User: Stalk-specific protein B from Dictyostelium discoideum presents strands and loops where aromatic rings sit among polar and charged groups. How can a helical minibinder cover those rings while satisfying their neighbours?

Target: SFPYQCGPYSCQFGQVCRIDNGVSNCIPINDCHEVSLSTKVVGTWVDGSRGNKRFTQYDITITNNLNTNIKQIYIATDYTLRLRDHSNNSIWNVNLLPNGILTLPSYQPSINAHASFTFGLIIEGTQPANLNVLSVSF

Starting binder: GSVTHEDLPNFMAKMRQRLLARLAGNPKAASKALEEIRKDNAGAMDRLEDMTPAQFEEFKRNVEAKVERLIQ

In silico complex, binder last:
């Protein structure tokens, strides 16, 4: 949620906390070219055992556009993250914090320069969840 | 019976858990192994409507064998 504490600064809605070797700045989200998020539909189906609700599986890819490693990333979610449930069957390869922020799982300490990292989710409906980079550290 | 779409995510979750139980202390190996089975998951999801139960069981056996090789 906002404001988001970014070292000595408070980042507002529409800003990203950019931490460059410990130096914090709040920058407009449209200026954050260090990292890209992309979403791909893997499949969609109707589940009769869950009231004939429609679910969609997505692959979400984080791409590091930097020449150095991303050490940490936080991704804000909102009410559109309509997870089928909160089990590892429905969200995986990512750490969903109690406050609704996504971050790298403990076994993935960084994203190497120019590499990508993909996690998965199953959500109700066919509309992608709103996912926004909140903070990136490199 | 028939193969439901829910059966694939449930199976894949078991496979990810098995990989991580052995490989979480080796991030490079874990990352590579998880990416390999992510591709298997996507491929199977794409074909799932046309799979017979026997074909789905064969897919599961193939992924299980791959996981066992990856954790050795």
């Amino acid at each position: 949620s906002f404001p988001y504490q970014c070292g000595p600064y408070s980042c507002q809605f529409g800003q990203v906390c950019r931490i460059d070797n410990g130096v914090s700045n709040c920058i407009p989200i449209n200026d954050c070219h260090e990292v890209s998020l992309s979403t791909k539909v893997v499949g969609t189906w109707v589940d009769g055992s869950r009231g004939n609700k429609r679910f969609t599986q997505y692959d979400i890819t984080i791409t590091n556009n930097l020449n150095t490693n991303i050490k940490q990333i936080y991704i804000a979610t909102d009410y559109t993250l309509r997870l089928r449930d909160h089990s590892n069957n429905s969200i995986w390869n990512v750490n969903l914090l109690p406050n609704g922020i996504l971050t790298l799982p403990s076994y993935q300490p960084s994203i190497n320069a120019h590499a990508s990292f993909t996690f998965g989710l199953i959500i109700e409906g066919t509309q992608p969840a709103n996912l926004n980079v909140l903070s990136v550290s490199f | 019976g028939s193969v439901t779409h829910e059966d694939l995510p449930n199976f894949m979750a078991k496979m990810r858990q098995r990989l991580l139980a052995r490989l979480a202390g080796n991030p490079k190996a874990a990352s590579k192994a998880l990416e390999e089975i992510r591709k298997d998951n996507a491929g199977a999801m794409d074909r799932l409507e046309d799979m017979t139960p026997a074909q789905f069981e064969e897919f599961k056996r193939n992924v299980e064998a791959k996981v066992e090789r990856l954790i050795q």

Model: It begins with a mixture of packing and polar contacts from its first two helices. Every structure and outcome here is a computed prediction, untested by experiment.

User: The first design is Leu20Lys/Asn41His. Binder Leu20, in helix 1, rests against target Tyr107, while Asn41, in helix 2, grazes target Gln57 and Trp92. Does this make a better binder?

Model: No, a far worse one is predicted, so the start remains the incumbent. No reliable binding arrangement emerges, leaving no contacts to explain the loss.

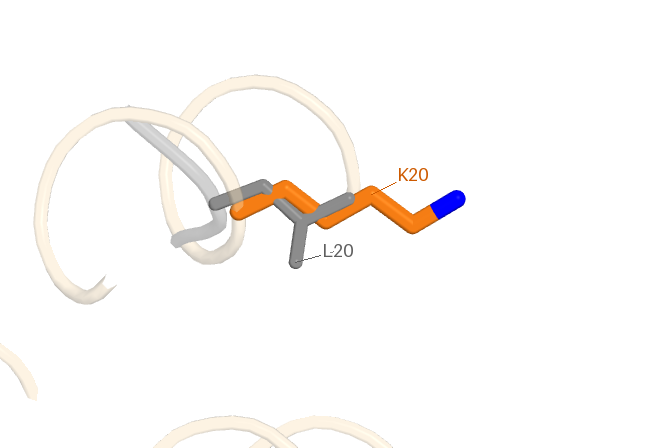
Leu20Lys is shown with the old binder overlaid on the new pose, old side chain gray and new orange; target residues, blue in close-ups, are too distant to appear. Each close-up shows one of several predicted models, with close polar atoms joined by dashes; a bond that most other predictions lack is treated as absent in the text.

User: Next is Asn10Asp/Asn41His. Binder Asn10, in helix 1, hydrogen-bonds to target Asn89, and Asn41 again starts with only glancing contacts. Does this design bind less or more avidly?

Model: Less avidly, as modelled, and the incumbent stays. Asp10 keeps the hydrogen bond, His41 bonds to target Gln57 and leans on Trp92, and binder Ser31 gains a bond to target Gln108. These contacts do not explain the decline.

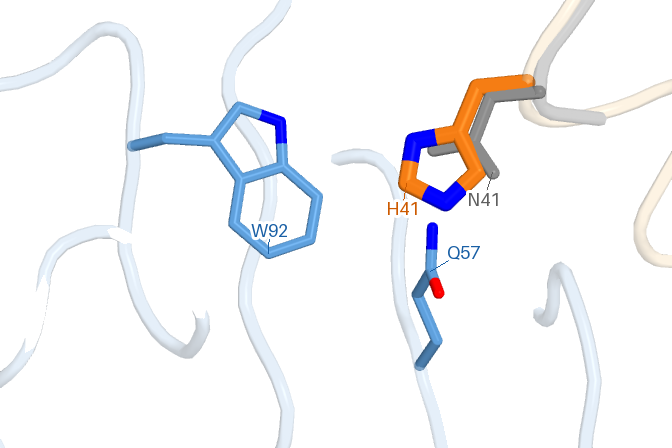
Asn41His is shown with target Gln57 and Trp92.

User: Consider Asn10Gln/Arg16Val/Leu20Trp/Ala24Ile. In binder helix 1, Asn10 bonds to target Asn89, Arg16 bonds to the target's Asn88 backbone and lies against Trp92, and Leu20 meets Tyr107. The binder's loop residue Ala24 just brushes that tyrosine. What is the expected affinity change?

Model: A large decrease, so nothing carries forward. The binder has no dependable placement. Losing arginine's hydrogen bond or crowding the tyrosine might contribute, but the four changes cannot be separated.

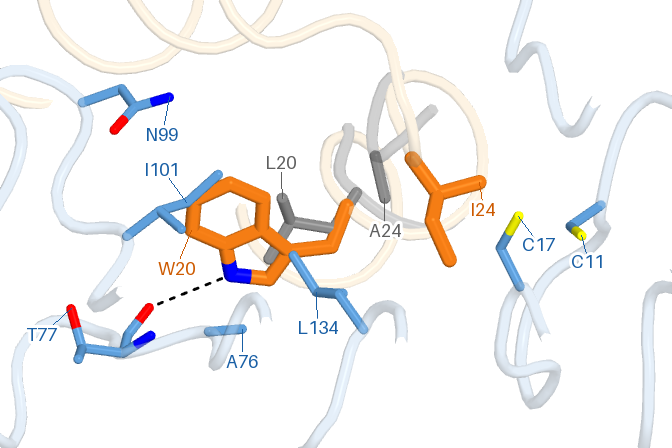
Ala24Ile and Leu20Trp are shown, old binder overlaid on the new pose, with target residues including Ala76, Thr77, Asn99 and Ile101.

User: Arg16Ile/Leu20Arg replaces the binder's contact with target Asn88 and Trp92, along with the leucine against Tyr107. How would it alter engagement?

Model: It is predicted to weaken engagement greatly, and the incumbent stands. Again no bound position is trustworthy. Isoleucine cannot supply arginine's side-chain hydrogen bond, which may be part of the cost.

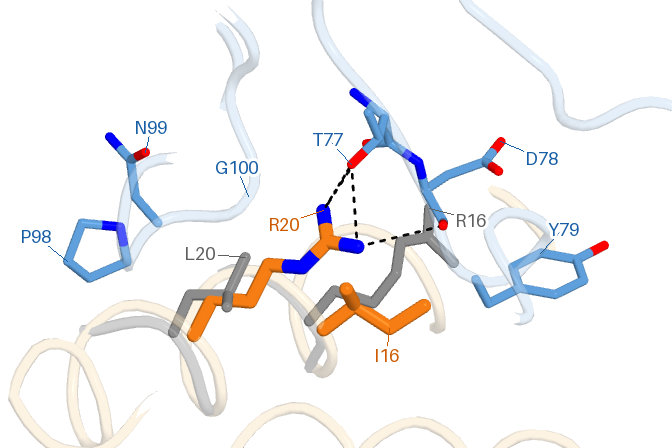
Leu20Arg and Arg16Ile are shown, old binder overlaid on the new pose, with target residues including Asp78, Tyr79 and Asn99.

User: Pro9Tyr/Leu20Ile alters helix 1, where Pro9 touches target Ile122 and Leu20 touches Tyr107. Which binds more tightly, this design or the incumbent?

Model: The incumbent, by a wide predicted margin, so it stays. Tyr9 contacts target Trp45, Gln57, Trp92 and Ile122, hydrogen-bonding to Gln57, and Ile20 still meets Tyr107. Binder Ser31 and Met45 pick up target Gln108 and Gly43 respectively, but binder Ala13 leaves Asn89. The contacts offer no clear cause, and more of them need not mean a better fit.

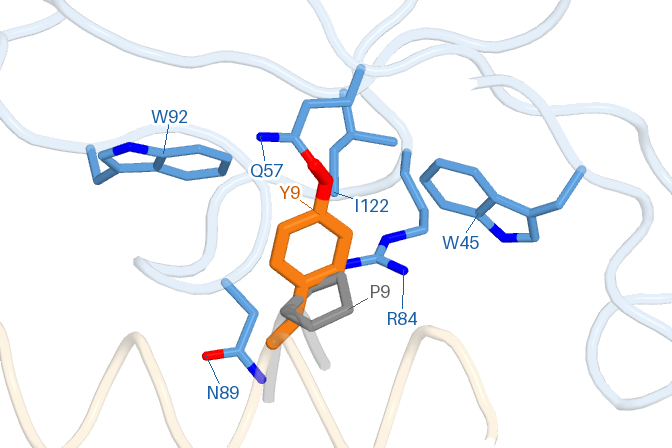
Pro9Tyr is shown with target residues including Trp45, Gln57, Trp92 and Ile122.

User: Now take Ala30Leu/Asn41His/Ala42Val/Asn62Arg. In binder helix 2, Ala30 has no steady partner, Asn41 skims target Gln57 and Trp92, and Ala42 skims target Val42. Asn62, in helix 3, has no lasting target contact. Is this a better binder?

Model: Yes, slightly, by prediction, and all four changes enter the incumbent. Leu30 reaches target Tyr107, His41 bonds to Gln57 and rests on Trp92, and binder Val42 meets target Val42. Arg62 remains unengaged, and binder Pro27 loses target Pro109. Fuller packing along helix 2 plausibly helps, though no single change can take the credit.

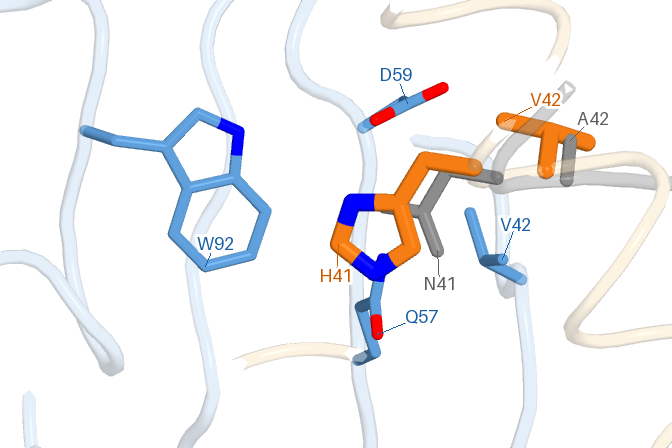
Asn41His and Ala42Val are shown with target Val42, Gln57, Asp59 and Trp92.

User: His5Asn/Val42Arg replaces the helix 1 histidine lying on target Trp45 and the valine against target Val42. Is binding less or more avid?

Model: Far less avid, as computed, so both changes are dropped. No convincing complex forms. Removing a ring beside tryptophan and putting a long, charged side chain against valine could each disrupt packing.

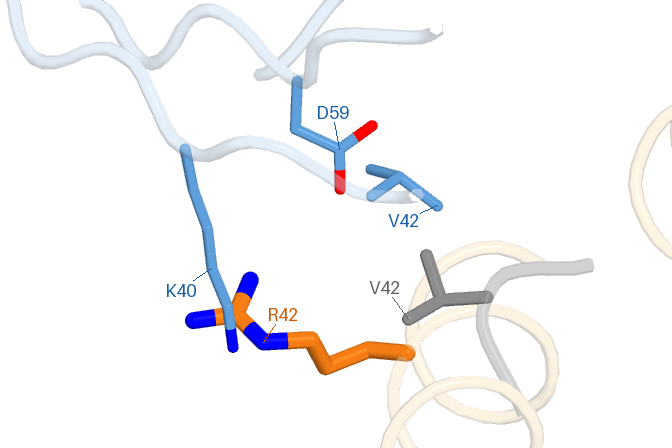
Val42Arg is shown with target Lys40, Val42 and Asp59.

User: Next is Glu6Tyr/His41Thr. Binder Glu6, in helix 1, forms a salt bridge with target Arg50 but sits near the like-charged Asp47. His41 engages target Gln57 and Trp92. What should happen to affinity?

Model: A large decrease is expected, and the incumbent holds. Tyr6 finds no steady partner, and Thr41 only grazes target Val42 and Gln57. Binder Thr4, Pro9 and Asn10 gain target Val46, Trp45 and Arg84 respectively, while His5, Asn10 and Arg16 lose their links to Trp45, Asn89 and Asn88. This suggests that helix 1 slips out of place.

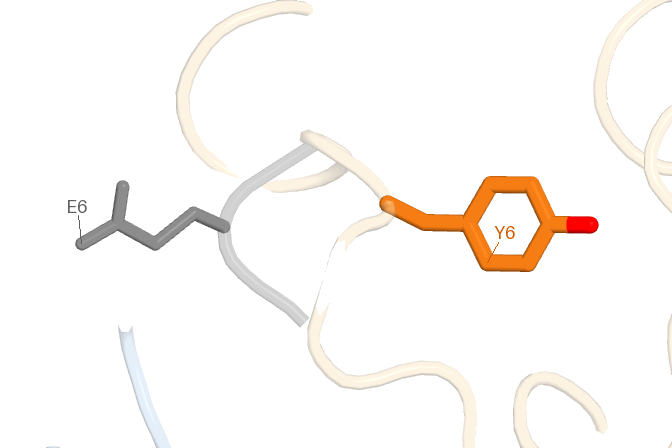
Glu6Tyr is shown, old binder overlaid on the new pose, with no target residue near enough to draw.

User: Asn10Asp/Leu20Lys puts charges where the binder hydrogen-bonds to target Asn89 and presses against Tyr107. Does this design or the incumbent bind more tightly?

Model: This design does, in the prediction, and it becomes the incumbent. Asp10 keeps the Asn89 bond. Lys20 scarcely reaches Tyr107, but binder Pro27 now contacts that tyrosine and Ser31 bonds to its backbone. Both changes appear in earlier, poorer designs, so context seems to matter. Perhaps Leu30 now covers the ring well enough to make Leu20 dispensable.

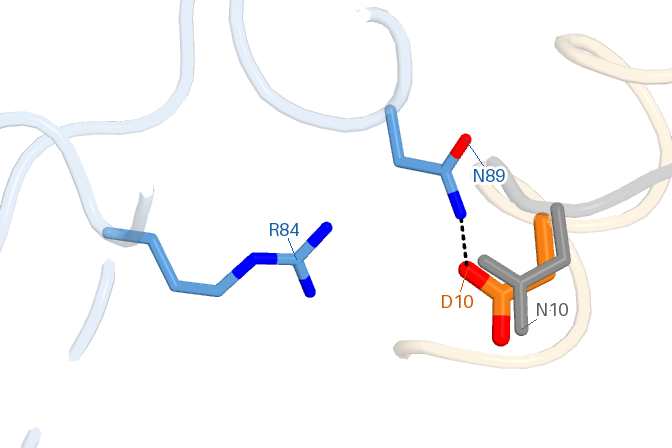
Asn10Asp is shown with target Arg84 and Asn89.

User: What about Ala13Asp/Lys39Glu/Asp40Glu/Val42Arg? Binder Ala13, in helix 1, sits against target Asn89. In helix 2, Lys39 and Asp40 lack steady target contacts, and Val42 meets the target's valine. Does binding improve?

Model: No, it is predicted to be far worse, and the incumbent is kept. The binder's placement is uncertain. Charges at two snug contacts may be responsible; Val42Arg again accompanies a steep loss, although it is not isolated.

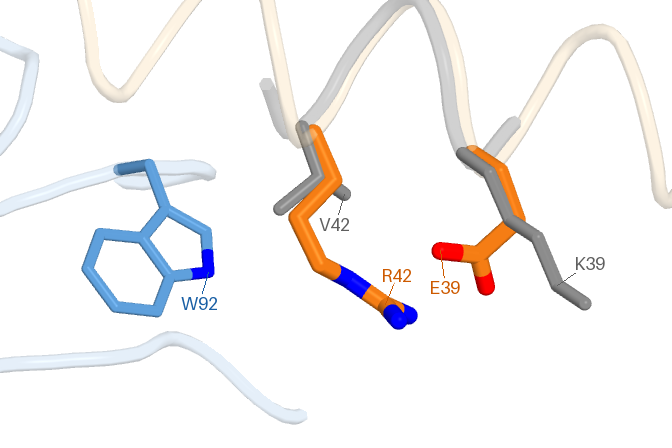
Val42Arg and Lys39Glu are shown, old binder overlaid on the new pose, with target Trp92.

User: In Asp10Ser/Arg38Thr, the old Asp10 bonds to target Asn89, while Arg38, in helix 2, forms a salt bridge with target Asp59 and lies along Thr118. Does the design bind less or more avidly?

Model: Much less avidly, as modelled, so neither change is retained. No credible docking emerges. Threonine cannot replace the salt bridge, a plausible cause, though shortening position 10 may also matter.

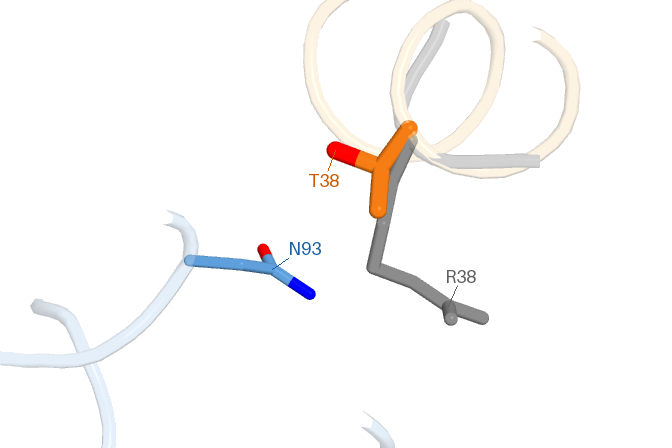
Arg38Thr is shown, old binder overlaid on the new pose, with target Asn93.

User: Pro9Val/Asp50Gly replaces the proline touching target Ile122 and a binder loop residue with no regular target contact. What affinity change is expected?

Model: A predicted increase, and both changes join the incumbent. Val9 contacts target Trp45 as well as Ile122, Gly50 remains unengaged, and binder Ser31 loses its bond to the Tyr107 backbone. Valine may fill this hydrophobic patch better, but glycine could also help the loop turn.

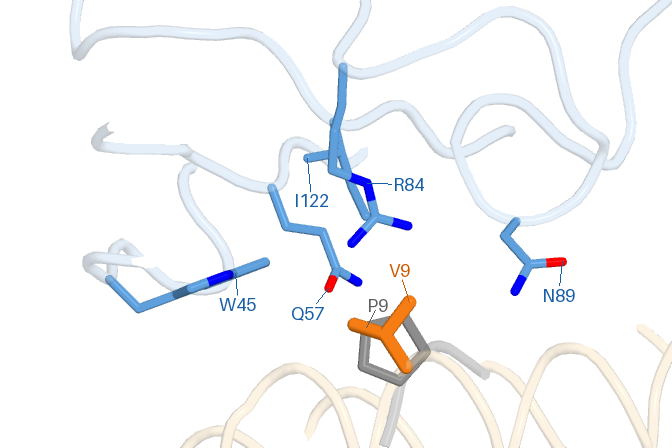
Pro9Val is shown with target residues including Trp45 and Ile122.

User: Consider Arg16Ile/Pro27Ser. Binder Arg16 holds the target's Asn88 backbone and Trp92, and Pro27, in helix 2, touches Tyr107. How does engagement respond?

Model: It weakens in the prediction, leaving the incumbent in place. Ile16 retains Trp92 without the backbone bond, and Ser27 still meets Tyr107. Binder Lys20 and Ser31 gain contacts with that tyrosine, but Val9 loses target Trp45 and Ala13 loses Asn89. Arginine's bond may help seat helix 1.

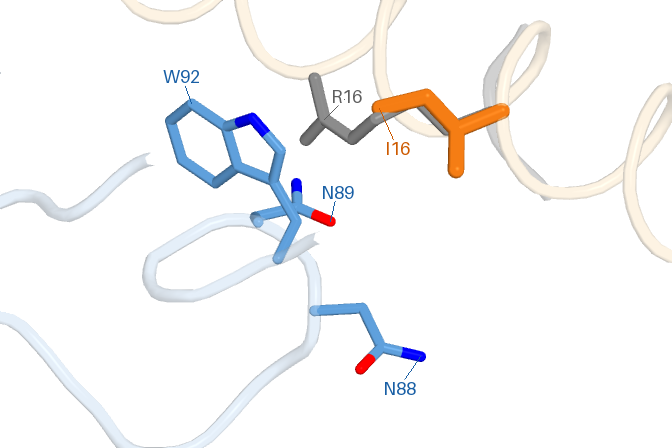
Arg16Ile is shown with target Asn88, Asn89 and Trp92.

User: Val9Phe/Asp40Glu enlarges the valine against target Trp45 and Ile122 and lengthens an unengaged helix 2 acid. Which binds more tightly, this or the incumbent?

Model: Neither; their predicted binding is about equal, and the incumbent stays. Phe9 keeps both partners and adds target Arg84 and Asn89, while Glu40 stays free. Binder Glu6 trades target Trp45 for Arg50 and Asn89, Lys20 replaces Pro27 against Tyr107, and Ala13 loses Asn89. The gains and losses may cancel.

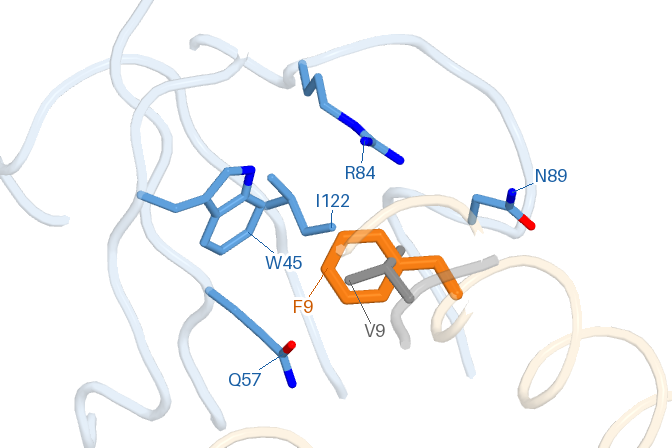
Val9Phe is shown with target residues including Trp45, Arg84, Asn89 and Ile122.

User: Which design is best overall?

Model: The one carrying Pro9Val/Asn10Asp/Leu20Lys/Ala30Leu/Asn41His/Ala42Val/Asp50Gly/Asn62Arg. It is predicted to bind far better than the start, with a confidently modelled interface.

Final binder: GSVTHEDLVDFMAKMRQRLKARLAGNPKALSKALEEIRKDHVGAMDRLEGMTPAQFEEFKRRVEAKVERLIQ

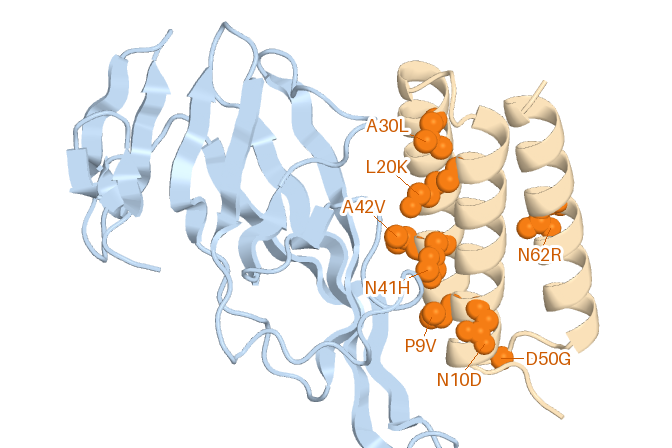
The whole final complex is shown with the target pale blue, the binder pale orange and side chains that differ from the start as orange spheres.

User: What does this target want from a binder?

Model: The predictions favor hydrophobic packing with polar anchors, though every design combines changes, so individual roles are inferred. For packing, binder His5 and Val9 cover target Trp45, with Val9 also reaching Ile122. Binder Pro27, Leu30 and Leu34 surround target Tyr107, and binder Val42 and Met45 cover target Val42.

The favored anchors are binder Arg16 at the target's Asn88 backbone and Trp92, Arg38 at Asp59, and His41 at Gln57 and Trp92. Target Asn89 takes a hydrogen-bonding side chain at binder position 10 and a small one at 13.

The predictions disfavor designs that remove those anchors, replace His5 or Glu6, or put charge at binder positions 13 or 42. At position 9, phenylalanine appears tolerated, whereas tyrosine accompanies a large loss. Lysine at 20 is favored only alongside Asp10 and the more fully packed helix 2, so avoid giving up hydrophobic cover on target Tyr107 unless another side chain supplies it.